Fitting an antibody to a bacterial SRPBCC protein

The surface this antibody Fv covers is a patch of strands and loops on a bacterial SRPBCC family protein, where charged side chains lie beside prolines and aromatic rings.

Target sequence: MRIEFSEFIPLPAEDVFAYFRTPADWVRLYGFAGHSEDRGAGWYAVPLQRFPFPLVAKNTALELPRLAHWEFRGFWRGCGEVRITERPGGVQLEGYEEITARWLPGLSWLLARLFMEREFRRIWALGCRRLRRQAGEAVA

Starting antibody: VH: EVQLVQSGAEVKKPGESLRISCKGSGYTFTSDSTTWVRQMPGKGLEWMGRIFIDSSHTNYSPSFQGHVTISADKSISTAYLQWSSLKASDTAMYYCARVDEEFFDILDYWGQGTLVTVSS VL: DIQMTQSPSSLSASVGDRVTITCRASQSIGSFLNWYQQKPGKAPKLLIYAASILQSGVPSRFSGSGSGTDFTLTISSLQPEDFATYYCQQNVVQPPKTFGQGTKVEIK

Structure prediction before any mutation:
Amino acid sequence: MRIEFSEFIPLPAEDVFAYFRTPADWVRLYGFAGHSEDRGAGWYAVPLQRFPFPLVAKNTALELPRLAHWEFRGFWRGCGEVRITERPGGVQLEGYEEITARWLPGLSWLLARLFMEREFRRIWALGCRRLRRQAGEAVA
Amino acid sequence: EVQLVQSGAEVKKPGESLRISCKGSGYTFTSDSTTWVRQMPGKGLEWMGRIFIDSSHTNYSPSFQGHVTISADKSISTAYLQWSSLKASDTAMYYCARVDEEFFDILDYWGQGTLVTVSS
Amino acid sequence: DIQMTQSPSSLSASVGDRVTITCRASQSIGSFLNWYQQKPGKAPKLLIYAASILQSGVPSRFSGSGSGTDFTLTISSLQPEDFATYYCQQNVVQPPKTFGQGTKVEIK
Repeated sequence: MRIEFSEFIPLPAEDVFAYFRTPADWVRLYGFAGHSEDRGAGWYAVPLQRFPFPLVAKNTALELPRLAHWEFRGFWRGCGEVRITERPGGVQLEGYEEITARWLPGLSWLLARLFMEREFRRIWALGCRRLRRQAGEAVA
Repeated sequence: EVQLVQSGAEVKKPGESLRISCKGSGYTFTSDSTTWVRQMPGKGLEWMGRIFIDSSHTNYSPSFQGHVTISADKSISTAYLQWSSLKASDTAMYYCARVDEEFFDILDYWGQGTLVTVSS
Repeated sequence: DIQMTQSPSSLSASVGDRVTITCRASQSIGSFLNWYQQKPGKAPKLLIYAASILQSGVPSRFSGSGSGTDFTLTISSLQPEDFATYYCQQNVVQPPKTFGQGTKVEIK
């Protein structure tokens, strides 16, 4: 499945990109109580709130502070990317996730795909809300 | 078929060094990680640590950090558990287990165990 | 570190009984919970992962349930080969991946 996003965030590029320097930094956006696990060679396991299967990811391209591209291995397969473009008053945060999962016994492929897509969109929305909250706190 | 075969039982004295081995076969050894588990006589299972074979990265339980070393030799599909100085309290059964990193990060195949006895 | 507490520590049961074993985590672990069976002199065997998913080849009389901090392993009708010690293990991403202390199931 493919999920695309584009959001304006009223924060400096460096403050937004801090969440994307390594896959370990994603945990701060998702708000899950667990921690990432360093697996070496740039690979990290990042927990998901509603799945018992972590995202295992490595950055494959990194252009500070404006682009990060990553790939997945393990249960979750695919890649993703974020791009930050400076705009008056903040940045435009754009990107995509292309994710597939291993087959699970007894699960409808259609229902599983719809549930996964909804859940990953929710995770992205949560991350964006947290970035905007951080921007409001900085003004206060 | 997936198998983990461990080295034989060991009888040692306090202060001696020891390295026990775990040879994996029937799977791509370098695509997975290997975990070591201790079971003291009559006691439960204790997670000791694991090595991610492709990166050689190790994660240890705080209880074993600095006391044991986990390593691997990719060329012979073998993981190792090593002590530089054994204590009598190291007397236990030691298991290795495969962790399939691609799918579930679970201990799905186990070695037969290596009994280590440390006494004077 | 996350502490895992099993209850009971041991139990006696007859063939055909319904057996329930509980496991409690000291903090939320979501569904990152595995169950293992160990017979005397043998290596542990994975029964259930992700709290409720049966490993291939595990009989359907075994089931797992729970999320968060409270988890249950159930054997719907105990068989002679099920007399063993059972361990839960939390598998949250951050090590250590701690085990419960075990529950011994014995013949009544």

Every structure here is predicted, and every change in binding is a computational model's judgment of those structures rather than a measurement. Numbering runs sequentially along each chain. Antibody residues are marked heavy or light; all others belong to the target. Each variant is compared with its parent, the best design so far.

Problem: What happens in CDR-L3 if we change light Val93 to Pro and light Gln94 to Glu?

Solution: Predicted affinity is higher, and this becomes the parent. The proline gives up valine's contacts with Ser36 and Glu37 but stays against Ala45, Pro47 and Pro54. Where glutamine only rests on His35, glutamate also hydrogen bonds to its side chain and backbone. A stiffer loop, the new bonds or both may explain the gain.

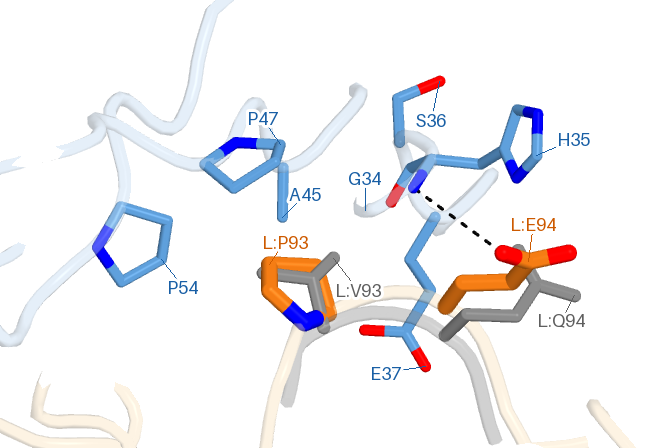
Light Val93 to Pro and Gln94 to Glu near target His35 and Pro47, with old side chains gray, new ones orange and target residues blue. These views use one predicted model apiece and draw its polar contacts as dashes; only those that persist from model to model count as bonds in the text.

Problem: How about heavy Phe104 to Leu, in CDR-H3, with light Pro93 to Asn?

Solution: The variant ranks far lower. In the parent, the phenylalanine lies against Pro52 and Phe53, and the proline covers its own nonpolar patch. Shrinking one and making the other polar plausibly weakens both contacts, but the model cannot place this variant reliably.

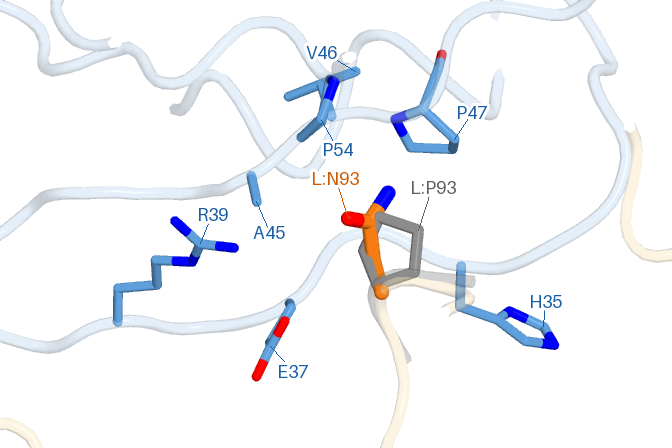
Light Pro93 to Asn near target Ala45, Pro47 and Pro54.

Problem: Suppose we change heavy Glu101 to Lys, heavy Glu102 to Gly, heavy Phe103 to Leu and light Phe32 to Leu. What follows?

Solution: Predicted affinity is much lower, with no dependable structure to inspect. The parent's glutamates pair with Arg39, Arg77 and Arg102, while its rings touch Trp103 and the loop around Pro52. Removing negative charge opposite arginines is one possible cause, and losing the rings is another.

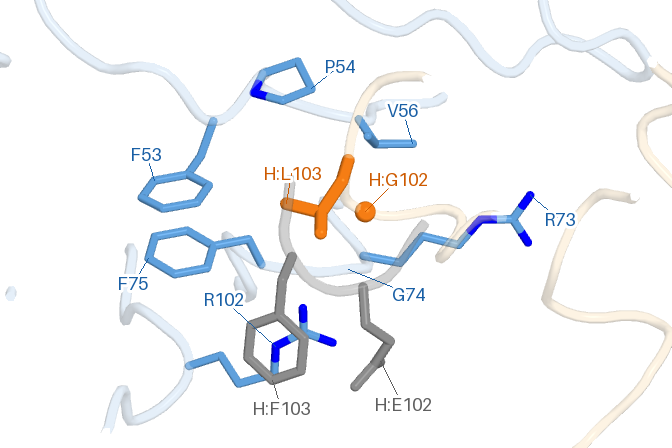
Heavy Glu102 to Gly and Phe103 to Leu near target Phe75 and Arg102.

Problem: What comes of heavy Phe52 to Lys, heavy His57 to Asn, light Pro93 to Lys and light Glu94 to Leu?

Solution: The set is expected to hurt badly, and its position on the target is uncertain. In the parent, the two CDR-H2 residues cover Glu37 through Gly40. Lysine there may be repelled by Arg39, while leucine cannot reproduce glutamate's side-chain hydrogen bonding to His35.

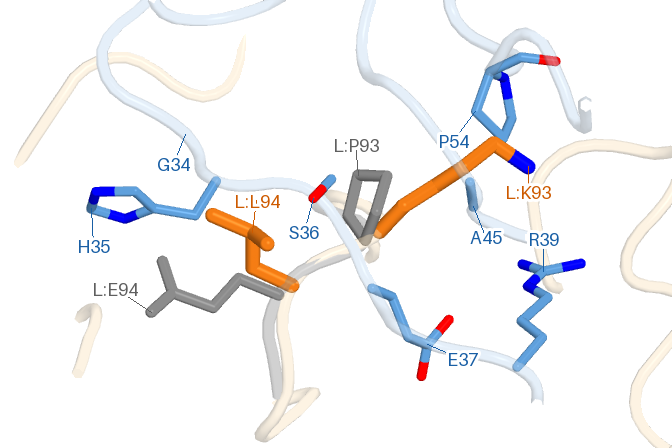
Light Pro93 to Lys and Glu94 to Leu, laid onto the parent's pose near target His35 and Ala45.

Problem: Where do heavy Asp105 to Leu and light Ser31 to Glu take us?

Solution: To a far lower rank. Aspartate's salt bridge to Arg39 disappears, leucine finds no lasting partner, and heavy Asn59 loses its hydrogen bonds to Glu37 and Asp38. The new glutamate settles against Pro52. The bridge may matter more than relieving aspartate's repulsion with Glu37.

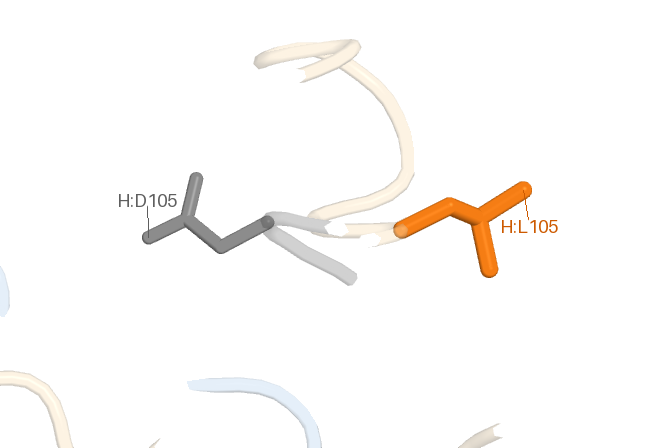
Heavy Asp105 to Leu, with the parent laid onto the variant's pose.

Problem: In CDR-L1, what do light Gly30 to Ser and light Phe32 to Tyr do?

Solution: They are predicted to be helpful, and both carry forward. Serine hydrogen bonds to the backbone of Gln49, which glycine only grazes. Tyrosine extends phenylalanine's packing and bonds to the backbone of Leu48 and Phe51. Hydroxyls seem to suit this loop, whose backbone offers polar partners among nonpolar side chains.

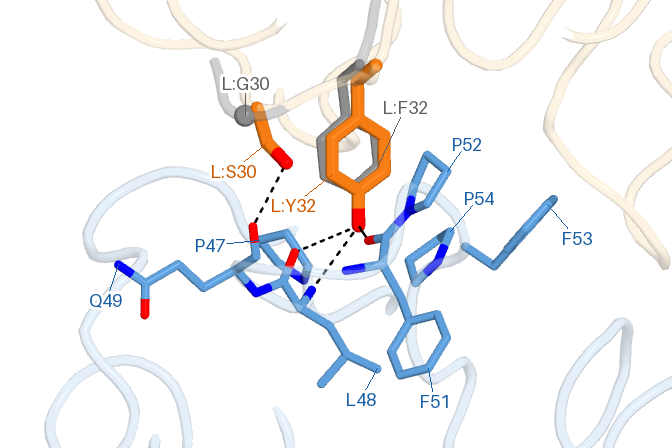
Light Gly30 to Ser and Phe32 to Tyr near target Leu48, Gln49 and Phe51.

Problem: What would you expect from heavy Arg50 to Thr, heavy Phe52 to Met, heavy Phe104 to Val and light Tyr32 to Gln?

Solution: Predicted affinity falls steeply. Threonine loses arginine's salt bridge to Glu37, and methionine reaches Arg39 but no longer Glu37. Valine still meets Phe53. Of tyrosine's broad network, glutamine retains only the Pro52 contact, a likely contributor to the loss.

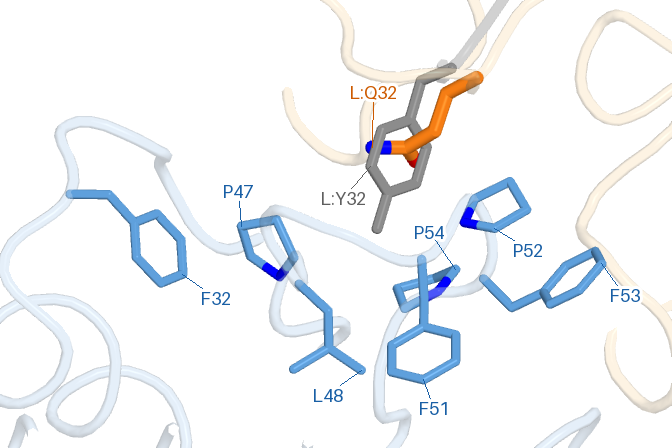
Light Tyr32 to Gln near target Leu48, Phe51 and Pro52.

Problem: How do heavy Asn59 to Ile, heavy Glu101 to Asp, heavy Glu102 to Asp and light Ser28 to Arg fare?

Solution: The variant ranks lower. Isoleucine touches Glu37 without asparagine's hydrogen bonds, and the shorter heavy Asp101 loses the parent's bridge to Arg73. Heavy Asp102 adds bonds to Phe75 and Arg102, apparently too little compensation. Light position 28 makes little contact either way.

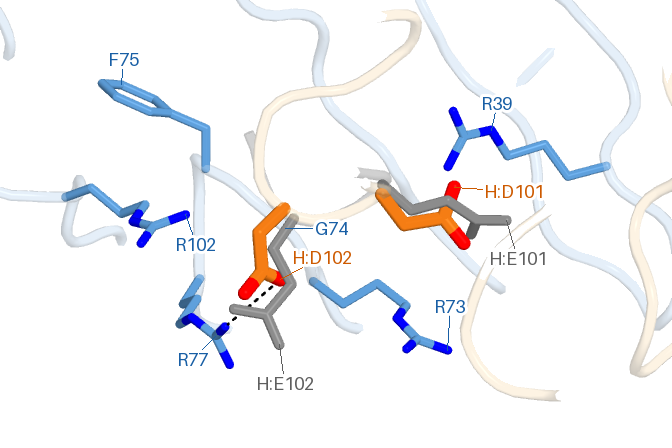
Heavy Glu101 to Asp and Glu102 to Asp near target Arg73, Arg77 and Arg102.

Problem: Take heavy Phe103 to Ser, heavy Ile106 to Val, heavy Leu107 to Met and light Glu94 to Gly. Which way does the prediction move?

Solution: Predicted affinity is higher, and all four enter the parent. Serine keeps phenylalanine's contact with Arg102 and adds a hydrogen bond. Glycine trades the His35 bonds for one from its backbone to Glu37. Heavy positions 106 and 107 stay largely clear of the target, so contacts cannot explain any share they have.

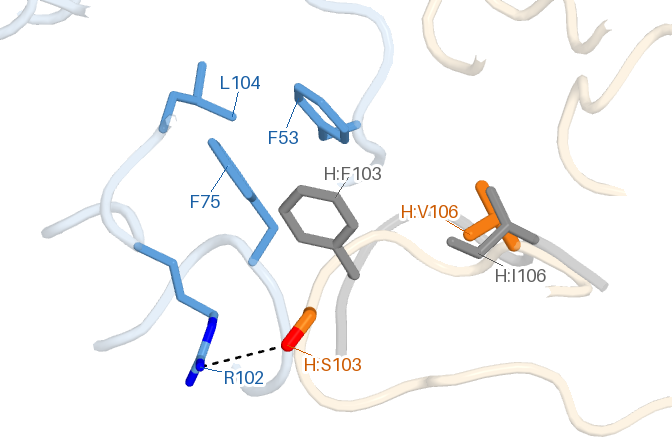
Heavy Phe103 to Ser and Ile106 to Val, shown with target Phe75 and Arg102.

Problem: What about heavy His57 to Asp, heavy Asp105 to Glu, light Ser31 to Asp and light Gly94 to Ala?

Solution: They are predicted to be very harmful, and no convincing complex emerges. Histidine bonds to the backbone of Asp38, so an acid in its place may meet repulsion. The other mutations could disturb the parent's contacts with Arg39, Pro52 and Glu37.

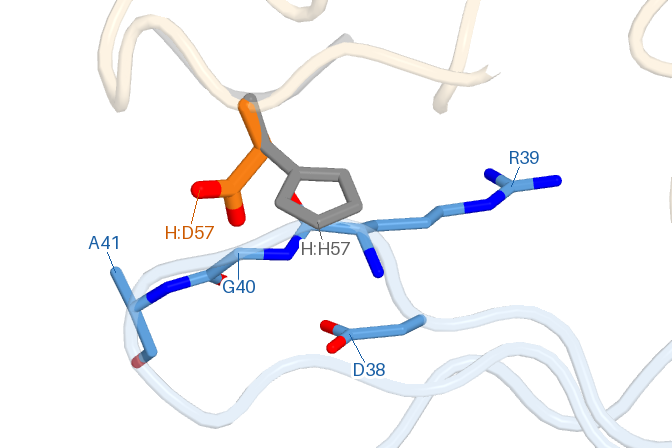
Heavy His57 to Asp, laid onto the parent's pose near target Asp38, Arg39 and Gly40.

Problem: What results from heavy Ser55 to Ala, heavy Ser103 to Arg, heavy Phe104 to Leu and light Ala50 to Gly?

Solution: Predicted affinity is lower. The serines' hydrogen bonds to Arg39 and Arg102 vanish, and Arg102 may repel the incoming arginine. Leucine keeps Phe53 and gains Pro52 but loses Phe75 and Leu104, while glycine surrenders most of alanine's packing on Pro52 and Phe53.

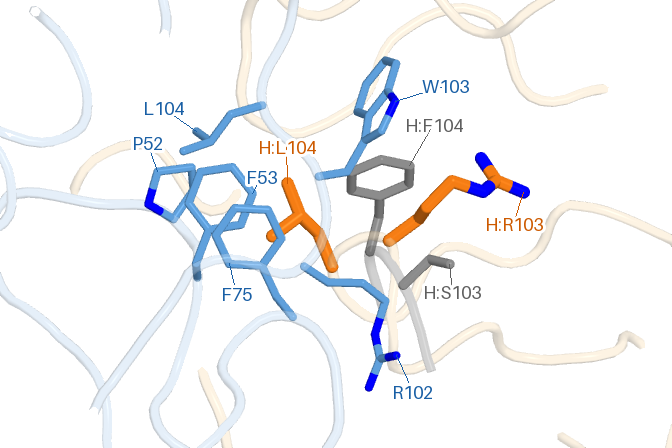
Heavy Ser103 to Arg and Phe104 to Leu near target Phe53, Phe75 and Arg102.

Problem: And heavy Ser103 to Val with light Gly94 to Ser?

Solution: This pair is expected to hurt. Valine, lacking a hydroxyl, only brushes Arg102. The new serine touches His35, but glycine's bond to Glu37 is gone. Salt bridges gained elsewhere apparently do not make up the difference.

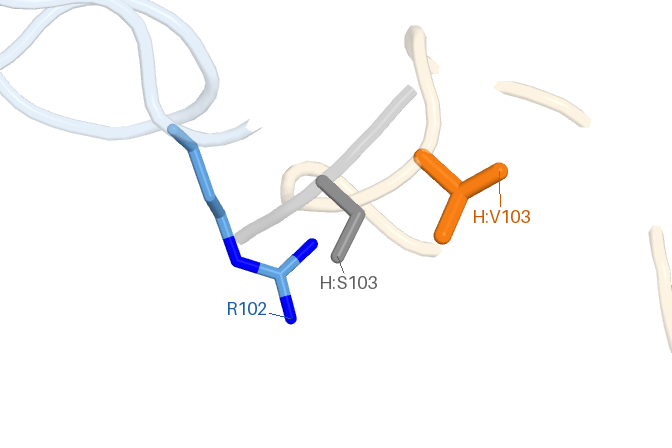
Heavy Ser103 to Val beside target Arg102.

Problem: What is the effect of light Ser30 to Ala and light Ser31 to Met?

Solution: The variant ranks about the same, so the parent stays. Alanine drops the bond to Gln49, and methionine rests on Pro52 as serine does. That bond looks dispensable, hinting that tyrosine supplies more of the earlier CDR-L1 gain.

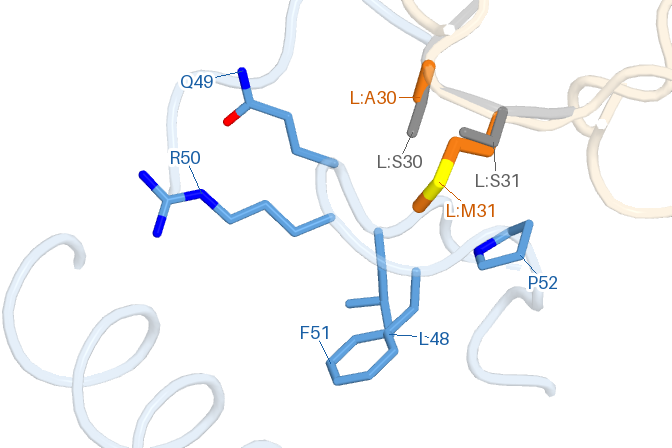
Light Ser30 to Ala and Ser31 to Met near target Gln49 and Pro52.

Problem: How does heavy Thr28 to Lys, with heavy Ser103 to Leu, compare?

Solution: It ranks lower. Neither threonine nor lysine holds a target contact from CDR-H1. Leucine touches Arg102 without serine's hydrogen bond, making that loss the likelier explanation.

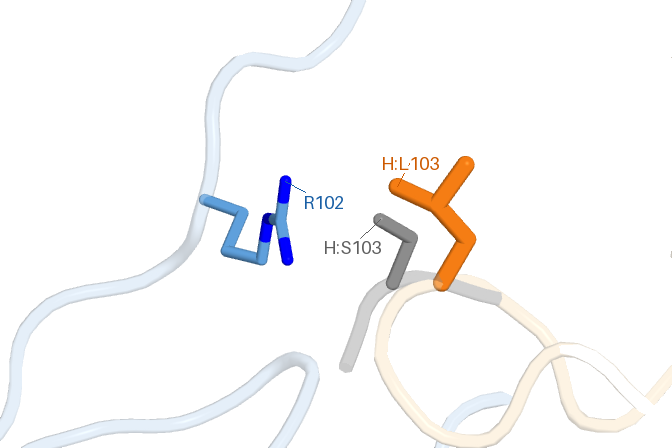
Heavy Ser103 to Leu beside target Arg102.

The best design is therefore the ninth variant, with a confidently modelled interface and far higher predicted affinity than the start. It carries heavy Ser103, Val106 and Met107, and light Ser30, Tyr32, Pro93 and Gly94.

Final antibody: VH: EVQLVQSGAEVKKPGESLRISCKGSGYTFTSDSTTWVRQMPGKGLEWMGRIFIDSSHTNYSPSFQGHVTISADKSISTAYLQWSSLKASDTAMYYCARVDEESFDVMDYWGQGTLVTVSS VL: DIQMTQSPSSLSASVGDRVTITCRASQSISSYLNWYQQKPGKAPKLLIYAASILQSGVPSRFSGSGSGTDFTLTISSLQPEDFATYYCQQNVPGPPKTFGQGTKVEIK

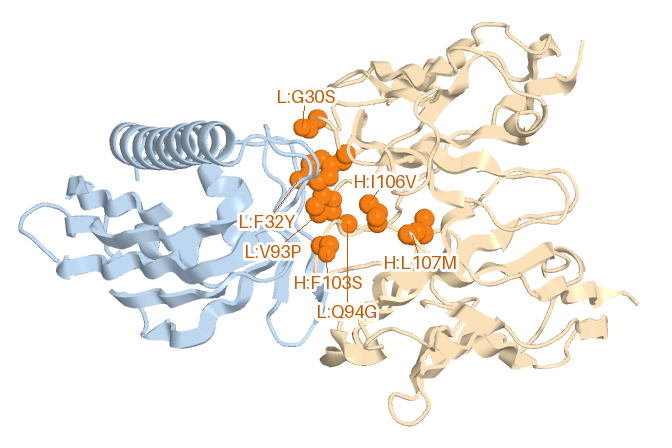
The final complex, with the target pale blue, the antibody pale orange and side chains that differ from the start as orange spheres.

So what does this target want? Since the mutations come in groups, each preference is an inference. On the proline-rich loop, the predictions favor tyrosine at light 32, for packing and backbone bonds, and proline at light 93. Glycine at light 94 suits the contact with Glu37, while light 30 and 31 allow some variation.

In the heavy chain, they favor phenylalanine at 104 against Phe53 and Phe75, a small hydroxyl side chain at 103 beside Arg102, and glutamate at 101 and aspartate at 105 opposite Arg73 and Arg39. Heavy Phe52, Ser55, His57 and Asn59 hold the strand around Arg39. The predictions argue against shrinking the rings at light 32 and heavy 104, stripping acids from CDR-H3, or putting bulk back at heavy 103.